Designing a minibinder against dTDP-4-dehydrorhamnose 3,5-epimerase

An isoleucine on a β-strand marks this site on dTDP-4-dehydrorhamnose 3,5-epimerase from Pseudomonadota. It offers a binder both a hydrophobic side chain to cover and a backbone available for hydrogen bonding.

Target sequence: MIEGVIKTDLTIVPMNTGSILHAYLKTQNAHIDIQEIYFSTIQHESIRAWKCHTQMTINLSVVSGSIKIAMIDGRKNSTSYLSIDEIILSQSPYFRLTIPPGIWYGFLGLTSPDSIICNIADLAHDPKEIMRKDYNDFDYTF

Starting minibinder, 64 residues: MTEAERQANKYMSLKRFKKRHYGEMTKEQQANIDKQMKEIKEIIIKALGSEEAYLKFKEKYMGD

Predicted complex (target, then binder):
């Protein structure tokens, strides 16, 4: 497991007409200094990789569909440097994945229709703190 | 893709990272990546059900 990556279980409340998917409940435990919340989509079999934040901690959950997240620890001072974690996000199980700065991450869409990802960030979007690499730059296969 | 095949892909990625970056890793980092590779191998053996099945699988999917 990459150091500092955290899973936080989330609640789905089923109803006759649908479900309520909890994204963040401050009274549960972990504090997030929320600066931005957004939803993004990814198509089945599409790959979106690689991004690495130097300052932002991101908090990801999948509210519809399913994705595979790949993480590569880019922190040269970390004991988990260059370790790979692969995690499936969906409603089953439903959880938030917290990714600290310095970790390269990418997504593979696993289902149709498009999967929907909730992102809760502790920093507003700032291109100066984002590093990017092409998918093939890591010699990694999803 | 089977679970064994997914784990083999991860194993091969770690092997390539290790080959590329060995000289810059600390002993603790090397131990961690080696442990992760060993754990993946054990998962593959369990998924395939025997050491004999693993050796055939390794030859096909995890070649050096």

The structures here are computed, and every effect on binding is a prediction drawn from them, not a measurement.

In the starting model, the binder's first helix lays Lys10, Leu14 and Phe17 against that isoleucine, target Ile84, while Arg16 and Arg20 reach target Asp139. From the second helix, Gln29 meets the target loop running from Lys76 to Tyr81, and Asn32 and Gln36 hydrogen-bond to the strand. This design is the first running best, and each variant is built from and compared with the running best of the moment.

1. Leu14→Asn changes a first-helix residue that rests against target Ile84. The variant is predicted to bind far more weakly, and leucine stays. No reliable bound arrangement emerges. Asparagine is close to leucine in size, but its polar amide is probably a poor partner for the hydrocarbon side chain of isoleucine.

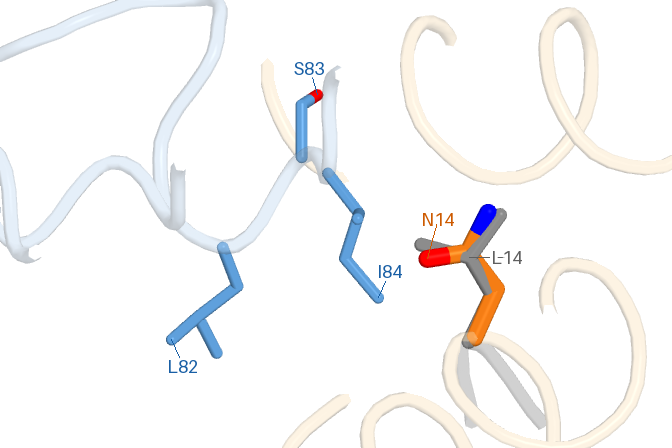
Leu14→Asn is overlaid on the earlier pose, with the old side chain in gray, the new one in orange, and target Leu82, Ser83 and Ile84 in blue. Only one of the repeated predictions is pictured each time, with dashes for its possible hydrogen bonds; the text counts only contacts that most of the models share.

2. Ser13→Ala removes a hydroxyl from the first helix, where serine grazes target Ile84, Asp139, Tyr140 and Thr141. This comes out far ahead in the prediction and becomes the running best. Alanine keeps the same light contacts except the one with Thr141, so new packing does not explain the gain. It may steady the helix, or spare a hydroxyl the cost of losing water beside Ile84.

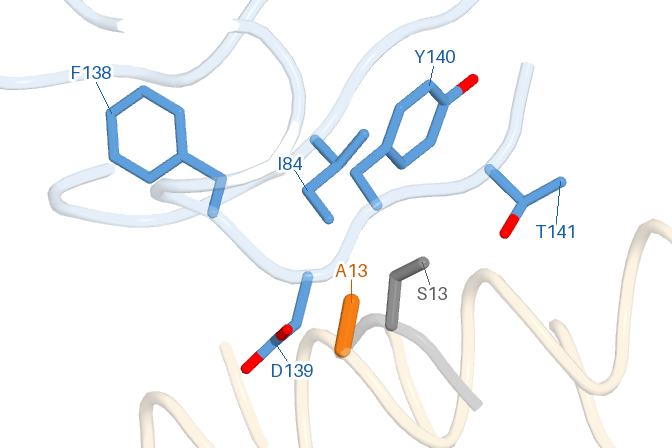
Ser13→Ala is shown beside target Ile84 and the stretch from Phe138 to Thr141.

3. Lys10→Arg keeps the positive charge of a first-helix residue that lies against target Ile84. The variant ranks far worse and is set aside. The model cannot place it on the target with confidence, leaving no contacts to explain why so conservative a mutation costs so much in this background.

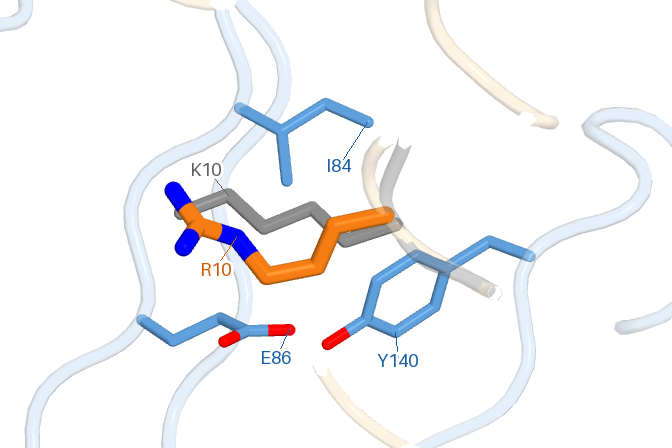
Lys10→Arg is superimposed on the earlier pose near target Ile84, Glu86 and Tyr140.

4. Ile40→Val shortens a second-helix side chain that has no lasting contact with the target. The mutation is predicted to be advantageous and is carried forward. Valine makes no lasting contact either, so the benefit is presumably indirect, perhaps a change in how the binder's helices fit together.

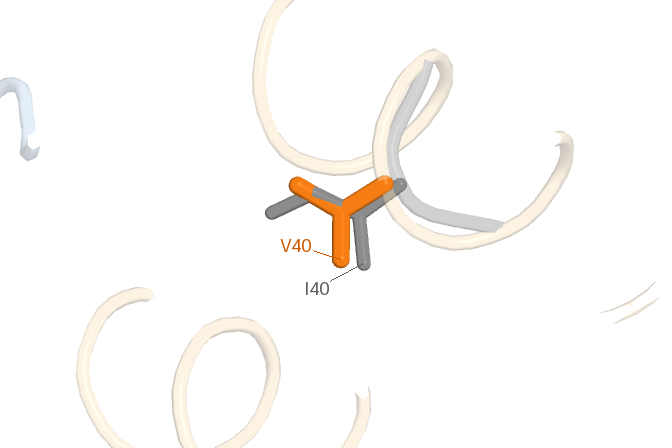
Ile40→Val is shown with no target residue near enough to draw.

5. Glu24→Leu replaces an acidic residue at the end of the first helix that lightly brushes target Tyr81. It is predicted to impair binding, so glutamate remains. Leucine finds no steady partner on the target, and the neighboring binder residue Met25 loses its packing against Tyr81. The mutation may shift the turn between the helices, costing a hydrophobic contact even as it adds a hydrophobic side chain.

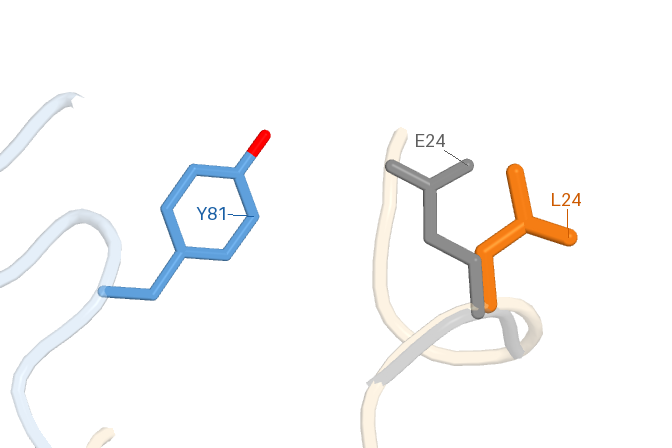
Glu24→Leu appears with target Tyr81.

6. Leu14→Ile and Gln36→Glu alter the first and second helices together. Leu14 covers target Ile84, while Gln36 leans on target Ser83 and hydrogen-bonds to the Ile84 backbone. The pair comes out far behind in the prediction and is dropped, with no dependable complex to inspect. Isoleucine's branch near the backbone may fit poorly, and glutamate lacks glutamine's hydrogen-bond donor while adding negative charge near target Asp85. Either could be responsible.

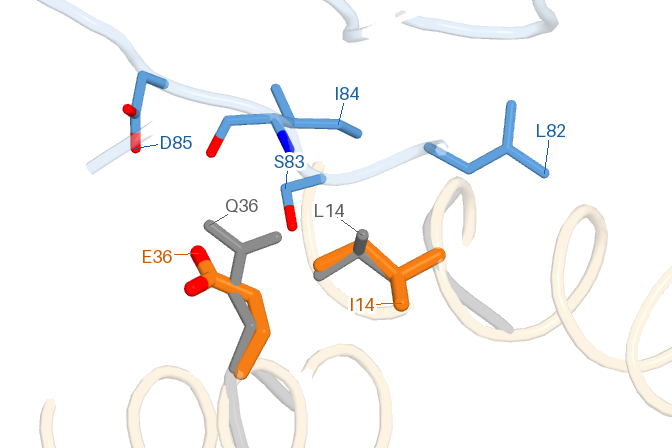
Leu14→Ile and Gln36→Glu are laid onto the earlier pose along target Leu82, Ser83, Ile84 and Asp85.

7. Lys10→Arg is now paired with Ile33→Met. In the running best, Lys10 lies along target Ile84 and hydrogen-bonds to its backbone, and Ile33 on the second helix just reaches target Leu82. The variant is predicted to bind more tightly, and both mutations are kept. Arg10 preserves lysine's contacts, packs against target Glu86 and forms a salt bridge with Asp85, while Met33 only skims target Tyr81 and Leu82. Binder Gln7 gains a hydrogen bond to Glu86, and Gln36 gains one to Asp85. Arginine's broad, positive tip plausibly suits this acidic stretch. Yet the same mutation ranks far worse in variant 3, so its value seems to depend on Met33, the since-added Val40, or both.

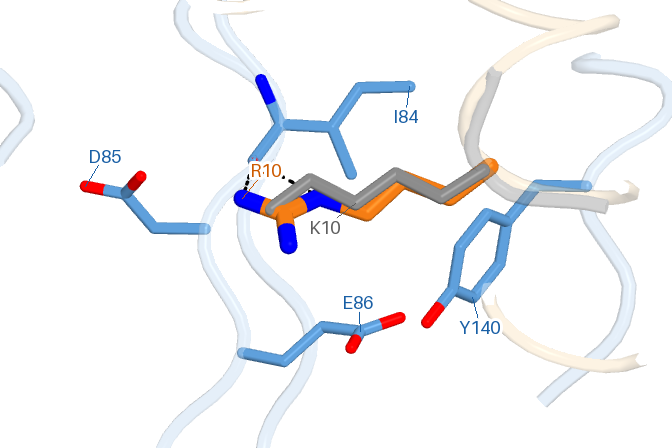
Lys10→Arg is shown among target Ile84, Asp85, Glu86 and Tyr140.

8. Arg6→Gln comes with Gln29→Glu. Arg6, on the first helix, sits near the like charge of target Lys68. Gln29 hydrogen-bonds to the backbone of target Lys76 and Ser78 and nestles against Thr79 and Tyr81. The combination is predicted to be severely damaging and is discarded. Its placement on the target is uncertain. Any relief of repulsion at position 6 may be outweighed by the loss of the amide at position 29, though the two effects cannot be separated.

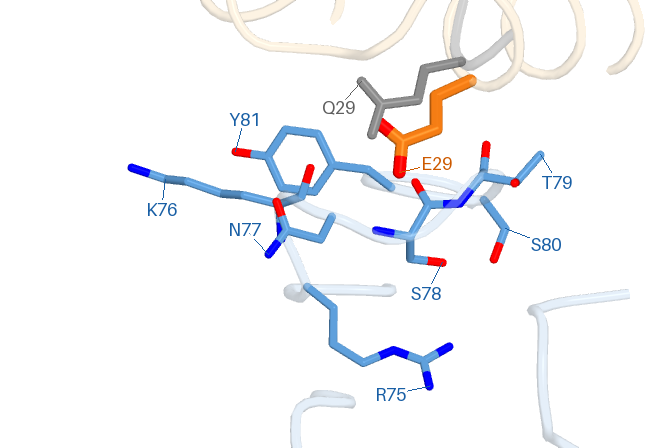
Gln29→Glu is overlaid on the earlier pose beside target residues Arg75 through Tyr81.

9. Gln29→Asn and Met33→Leu both fall on the second helix, where Gln29 holds the backbone of target Lys76 and Ser78 and Met33 grazes target Tyr81 and Leu82. This variant ranks far worse, and neither mutation is kept. No convincing complex forms in the model. Asparagine retains the amide but may be too short to reach the loop, and leucine at position 33 could also contribute.

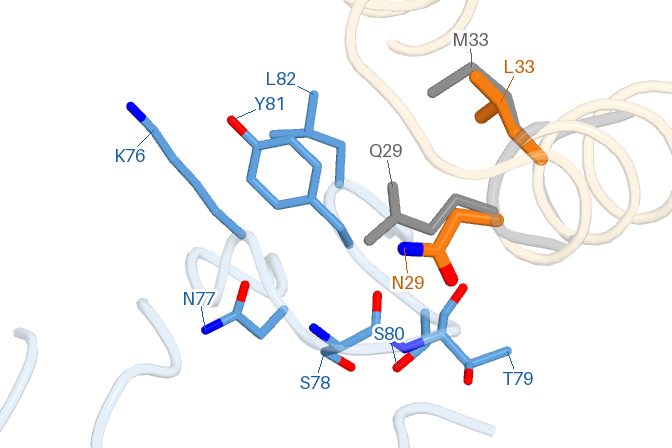
Gln29→Asn and Met33→Leu are set on the earlier pose with target residues Lys76 through Leu82.

10. Phe17→Ile removes a first-helix aromatic ring that spans target Ile72, Leu82, Ile84 and Phe138. Weaker binding is predicted, so phenylalanine stays. Isoleucine still meets Leu82 and Ile84 but no longer packs against Ile72 or Phe138, and binder Met33 settles onto Leu82 without making up the difference. The ring's reach appears necessary to cover the whole hydrophobic patch.

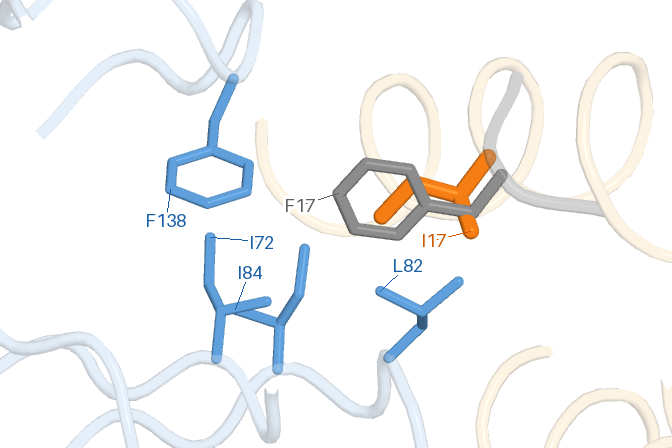
Phe17→Ile faces target Ile72, Leu82, Ile84 and Phe138.

11. Asn32→Glu puts a longer, charged side chain where the second helix hydrogen-bonds to target Ser83. The prediction leaves it far behind the running best, which is unchanged. The variant has no trustworthy bound position. Glutamate may overshoot the serine, and it cannot donate a hydrogen bond as asparagine can.

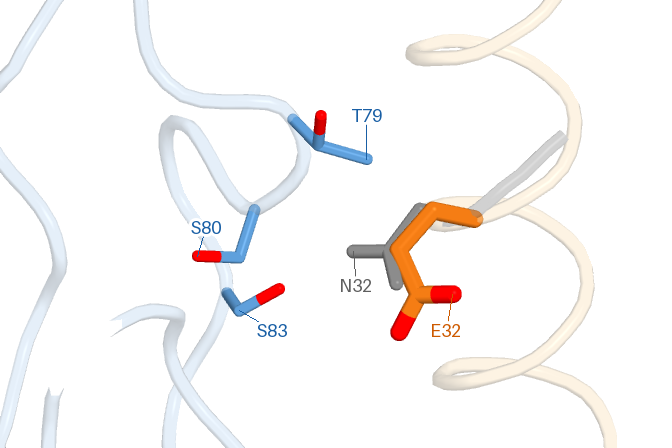
Asn32→Glu is superimposed on the earlier pose near target Thr79, Ser80 and Ser83.

12. Leu14→Pro places proline in the middle of the first helix, where leucine presses on target Ile84. It is predicted to impair binding greatly and is not retained. The model settles on no clear binding mode. Proline lacks the backbone NH that a helix uses for hydrogen bonding, so it probably distorts this segment as well as giving up leucine's packing.

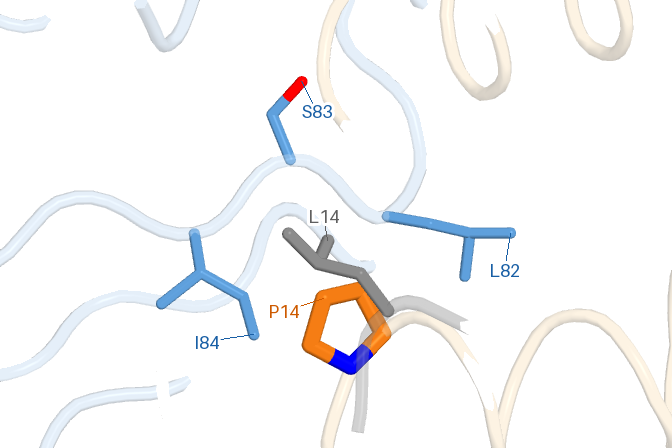
Leu14→Pro is shown with target Leu82, Ser83 and Ile84.

13. Gln29→Glu and Gln36→Glu turn two second-helix amides into acids. Gln29 bonds to the backbone of target Lys76 and Ser78, and Gln36 to target Asp85 and the Ile84 backbone. The variant is predicted to bind much more weakly, and both glutamines stay. It cannot be positioned reliably. Because shape hardly changes, lost hydrogen-bond donors and added negative charge are the likely causes, although neither mutation is tested alone.

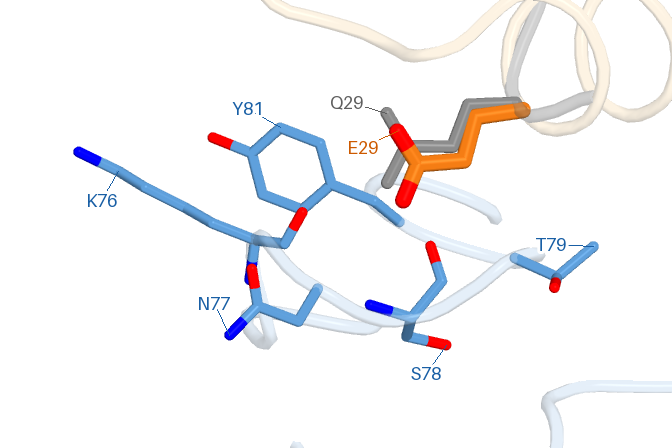
Gln29→Glu is laid onto the earlier pose by target Lys76, Asn77, Ser78, Thr79 and Tyr81.

14. Arg10→Pro and Arg16→Gln replace first-helix arginines that form salt bridges with target Asp85 and Asp139, respectively, and also hydrogen-bond to the target backbone. Together they rank far worse and are dropped. The modeled complex is too uncertain to read. Losing charge pairing with the aspartates could account for this, but so could proline's disruption of the helix.

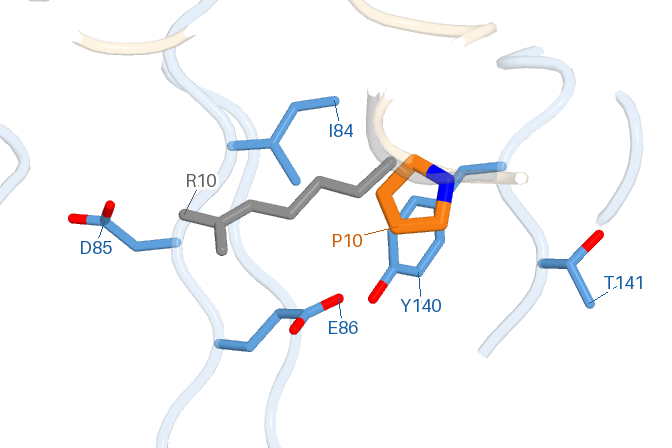
Arg10→Pro is overlaid on the earlier pose near target Ile84, Asp85, Glu86, Tyr140 and Thr141.

15. Gln7→Tyr introduces an aromatic ring early in the first helix, where glutamine hydrogen-bonds to target Glu86. The mutation is predicted to be highly damaging and is left out. No well-defined interface results. Tyrosine can donate a hydrogen bond, but its rigid ring may hold the hydroxyl away from Glu86.

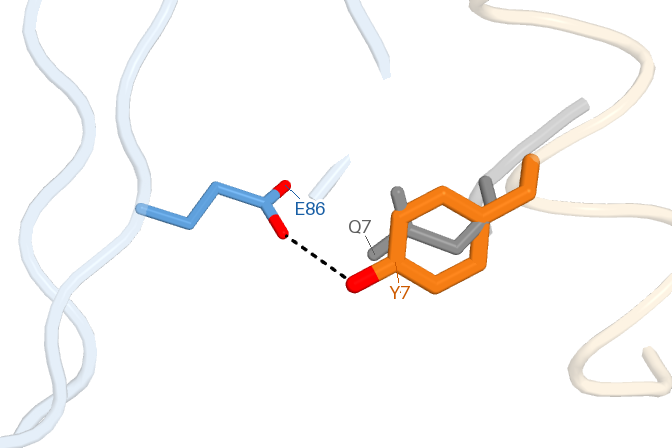
Gln7→Tyr appears beside target Glu86.

16. Gln7→Met exchanges the same partner of target Glu86 for a flexible, nonpolar side chain of similar length. It comes out far behind in the prediction, so Gln7 remains. Again the binder has no assured placement. Taken with the tyrosine variant, this suggests that the position needs flexibility and a hydrogen-bond donor together.

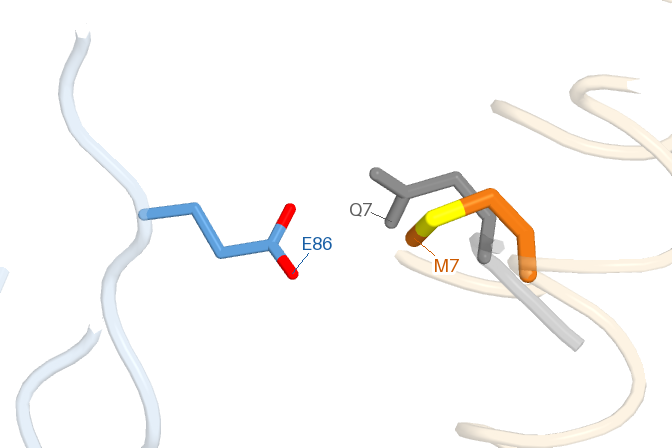
Gln7→Met is shown next to target Glu86.

17. Arg10→Tyr accompanies Gln29→Glu. Arg10 engages target Ile84, Asp85 and Glu86, and Gln29 grips the target loop at Lys76 and Ser78. Far weaker binding is predicted, and the running best stands. The model offers no credible bound structure. Tyrosine cannot form arginine's salt bridge, but every variant containing Glu29 ranks far worse, so tyrosine's own effect is unknown.

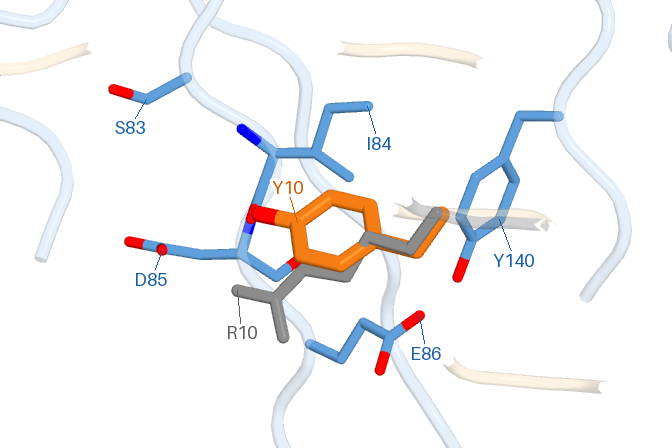
Arg10→Tyr is set on the earlier pose with target Ser83, Ile84, Asp85, Glu86 and Tyr140.

18. Leu14→Tyr and Glu28→Met change a first-helix residue resting on target Ile84 and a second-helix residue resting on target Thr79. The variant ranks worse and is not carried forward. Tyr14 contacts target Ser83 and Ile84 and hydrogen-bonds to the Ile84 backbone, Met28 stays on Thr79, and binder Met33 gains packing against target Leu82. However, binder Gln36 loses its hold on Ser83 and Ile84, and Met25 its packing on Leu82. The larger tyrosine seems to displace Gln36, trading old contacts for new ones, though Met28 may share responsibility.

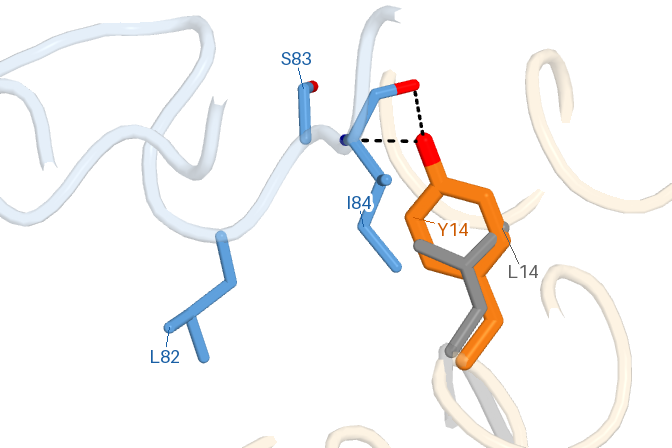
Leu14→Tyr is shown against target Leu82, Ser83 and Ile84.

19. Gln29→Arg lengthens and adds charge to the side chain that bonds to the backbone of target Lys76 and Ser78 and lies against Thr79 and Tyr81. This is predicted to impair binding severely, and glutamine is kept. No reliable pose is found. Arginine is a good hydrogen-bond donor, so this lone mutation suggests that the loop also requires glutamine's length and neutrality, consistent with the glutamate and asparagine variants.

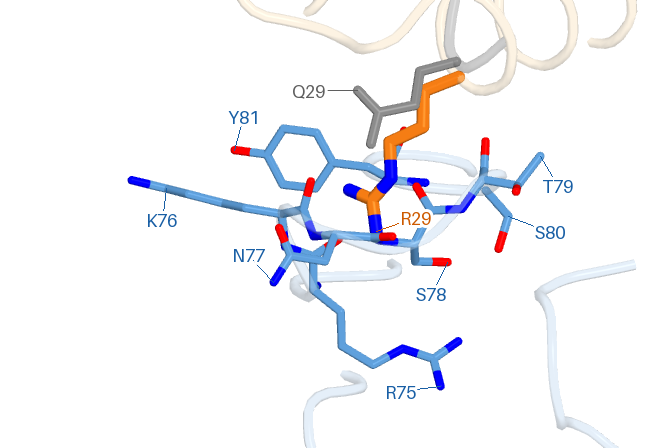
Gln29→Arg is superimposed on the earlier pose beside target residues Arg75 through Tyr81.

The overall best is variant 7, which carries Lys10→Arg, Ser13→Ala, Ile33→Met and Ile40→Val. It ranks far better than the starting design, and its interface is predicted with confidence.

Final sequence: MTEAERQANRYMALKRFKKRHYGEMTKEQQANMDKQMKEVKEIIIKALGSEEAYLKFKEKYMGD

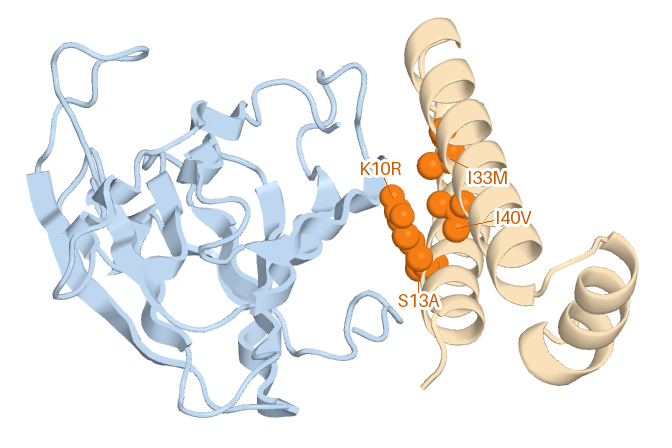
The whole final complex shows the target in pale blue and the binder in pale orange, with side chains that differ from the start as orange spheres.

Against this target, the predictions favor a hydrophobic center bordered by well-fitted polar groups. At the center, binder Leu14 covers target Ile84, the aromatic Phe17 extends across target Ile72, Leu82, Ile84 and Phe138, and a small alanine suits position 13. Binder His21 and Met25 continue the packing over target Leu82, with Met25 also reaching Tyr81.

Along the acidic border, the predictions favor hydrogen-bond donors and positive charge: Gln7 for target Glu86, Arg16 for target Asp139, and Gln36 and Arg10 for target Asp85. Arg10 is favored only in the company of Met33 and Val40, a sign that residues with little or no target contact can matter. The second helix does best with neutral amides, Gln29 for the backbone of the target loop and Asn32 for target Ser83.

The predictions argue against a small polar residue at position 14, a smaller side chain at 17, leucine at 24, and replacing the amides at 7, 29 or 32. Proline within the first helix is also disfavored, as are, on the evidence of paired mutations only, glutamate at 36 and isoleucine or tyrosine at 14.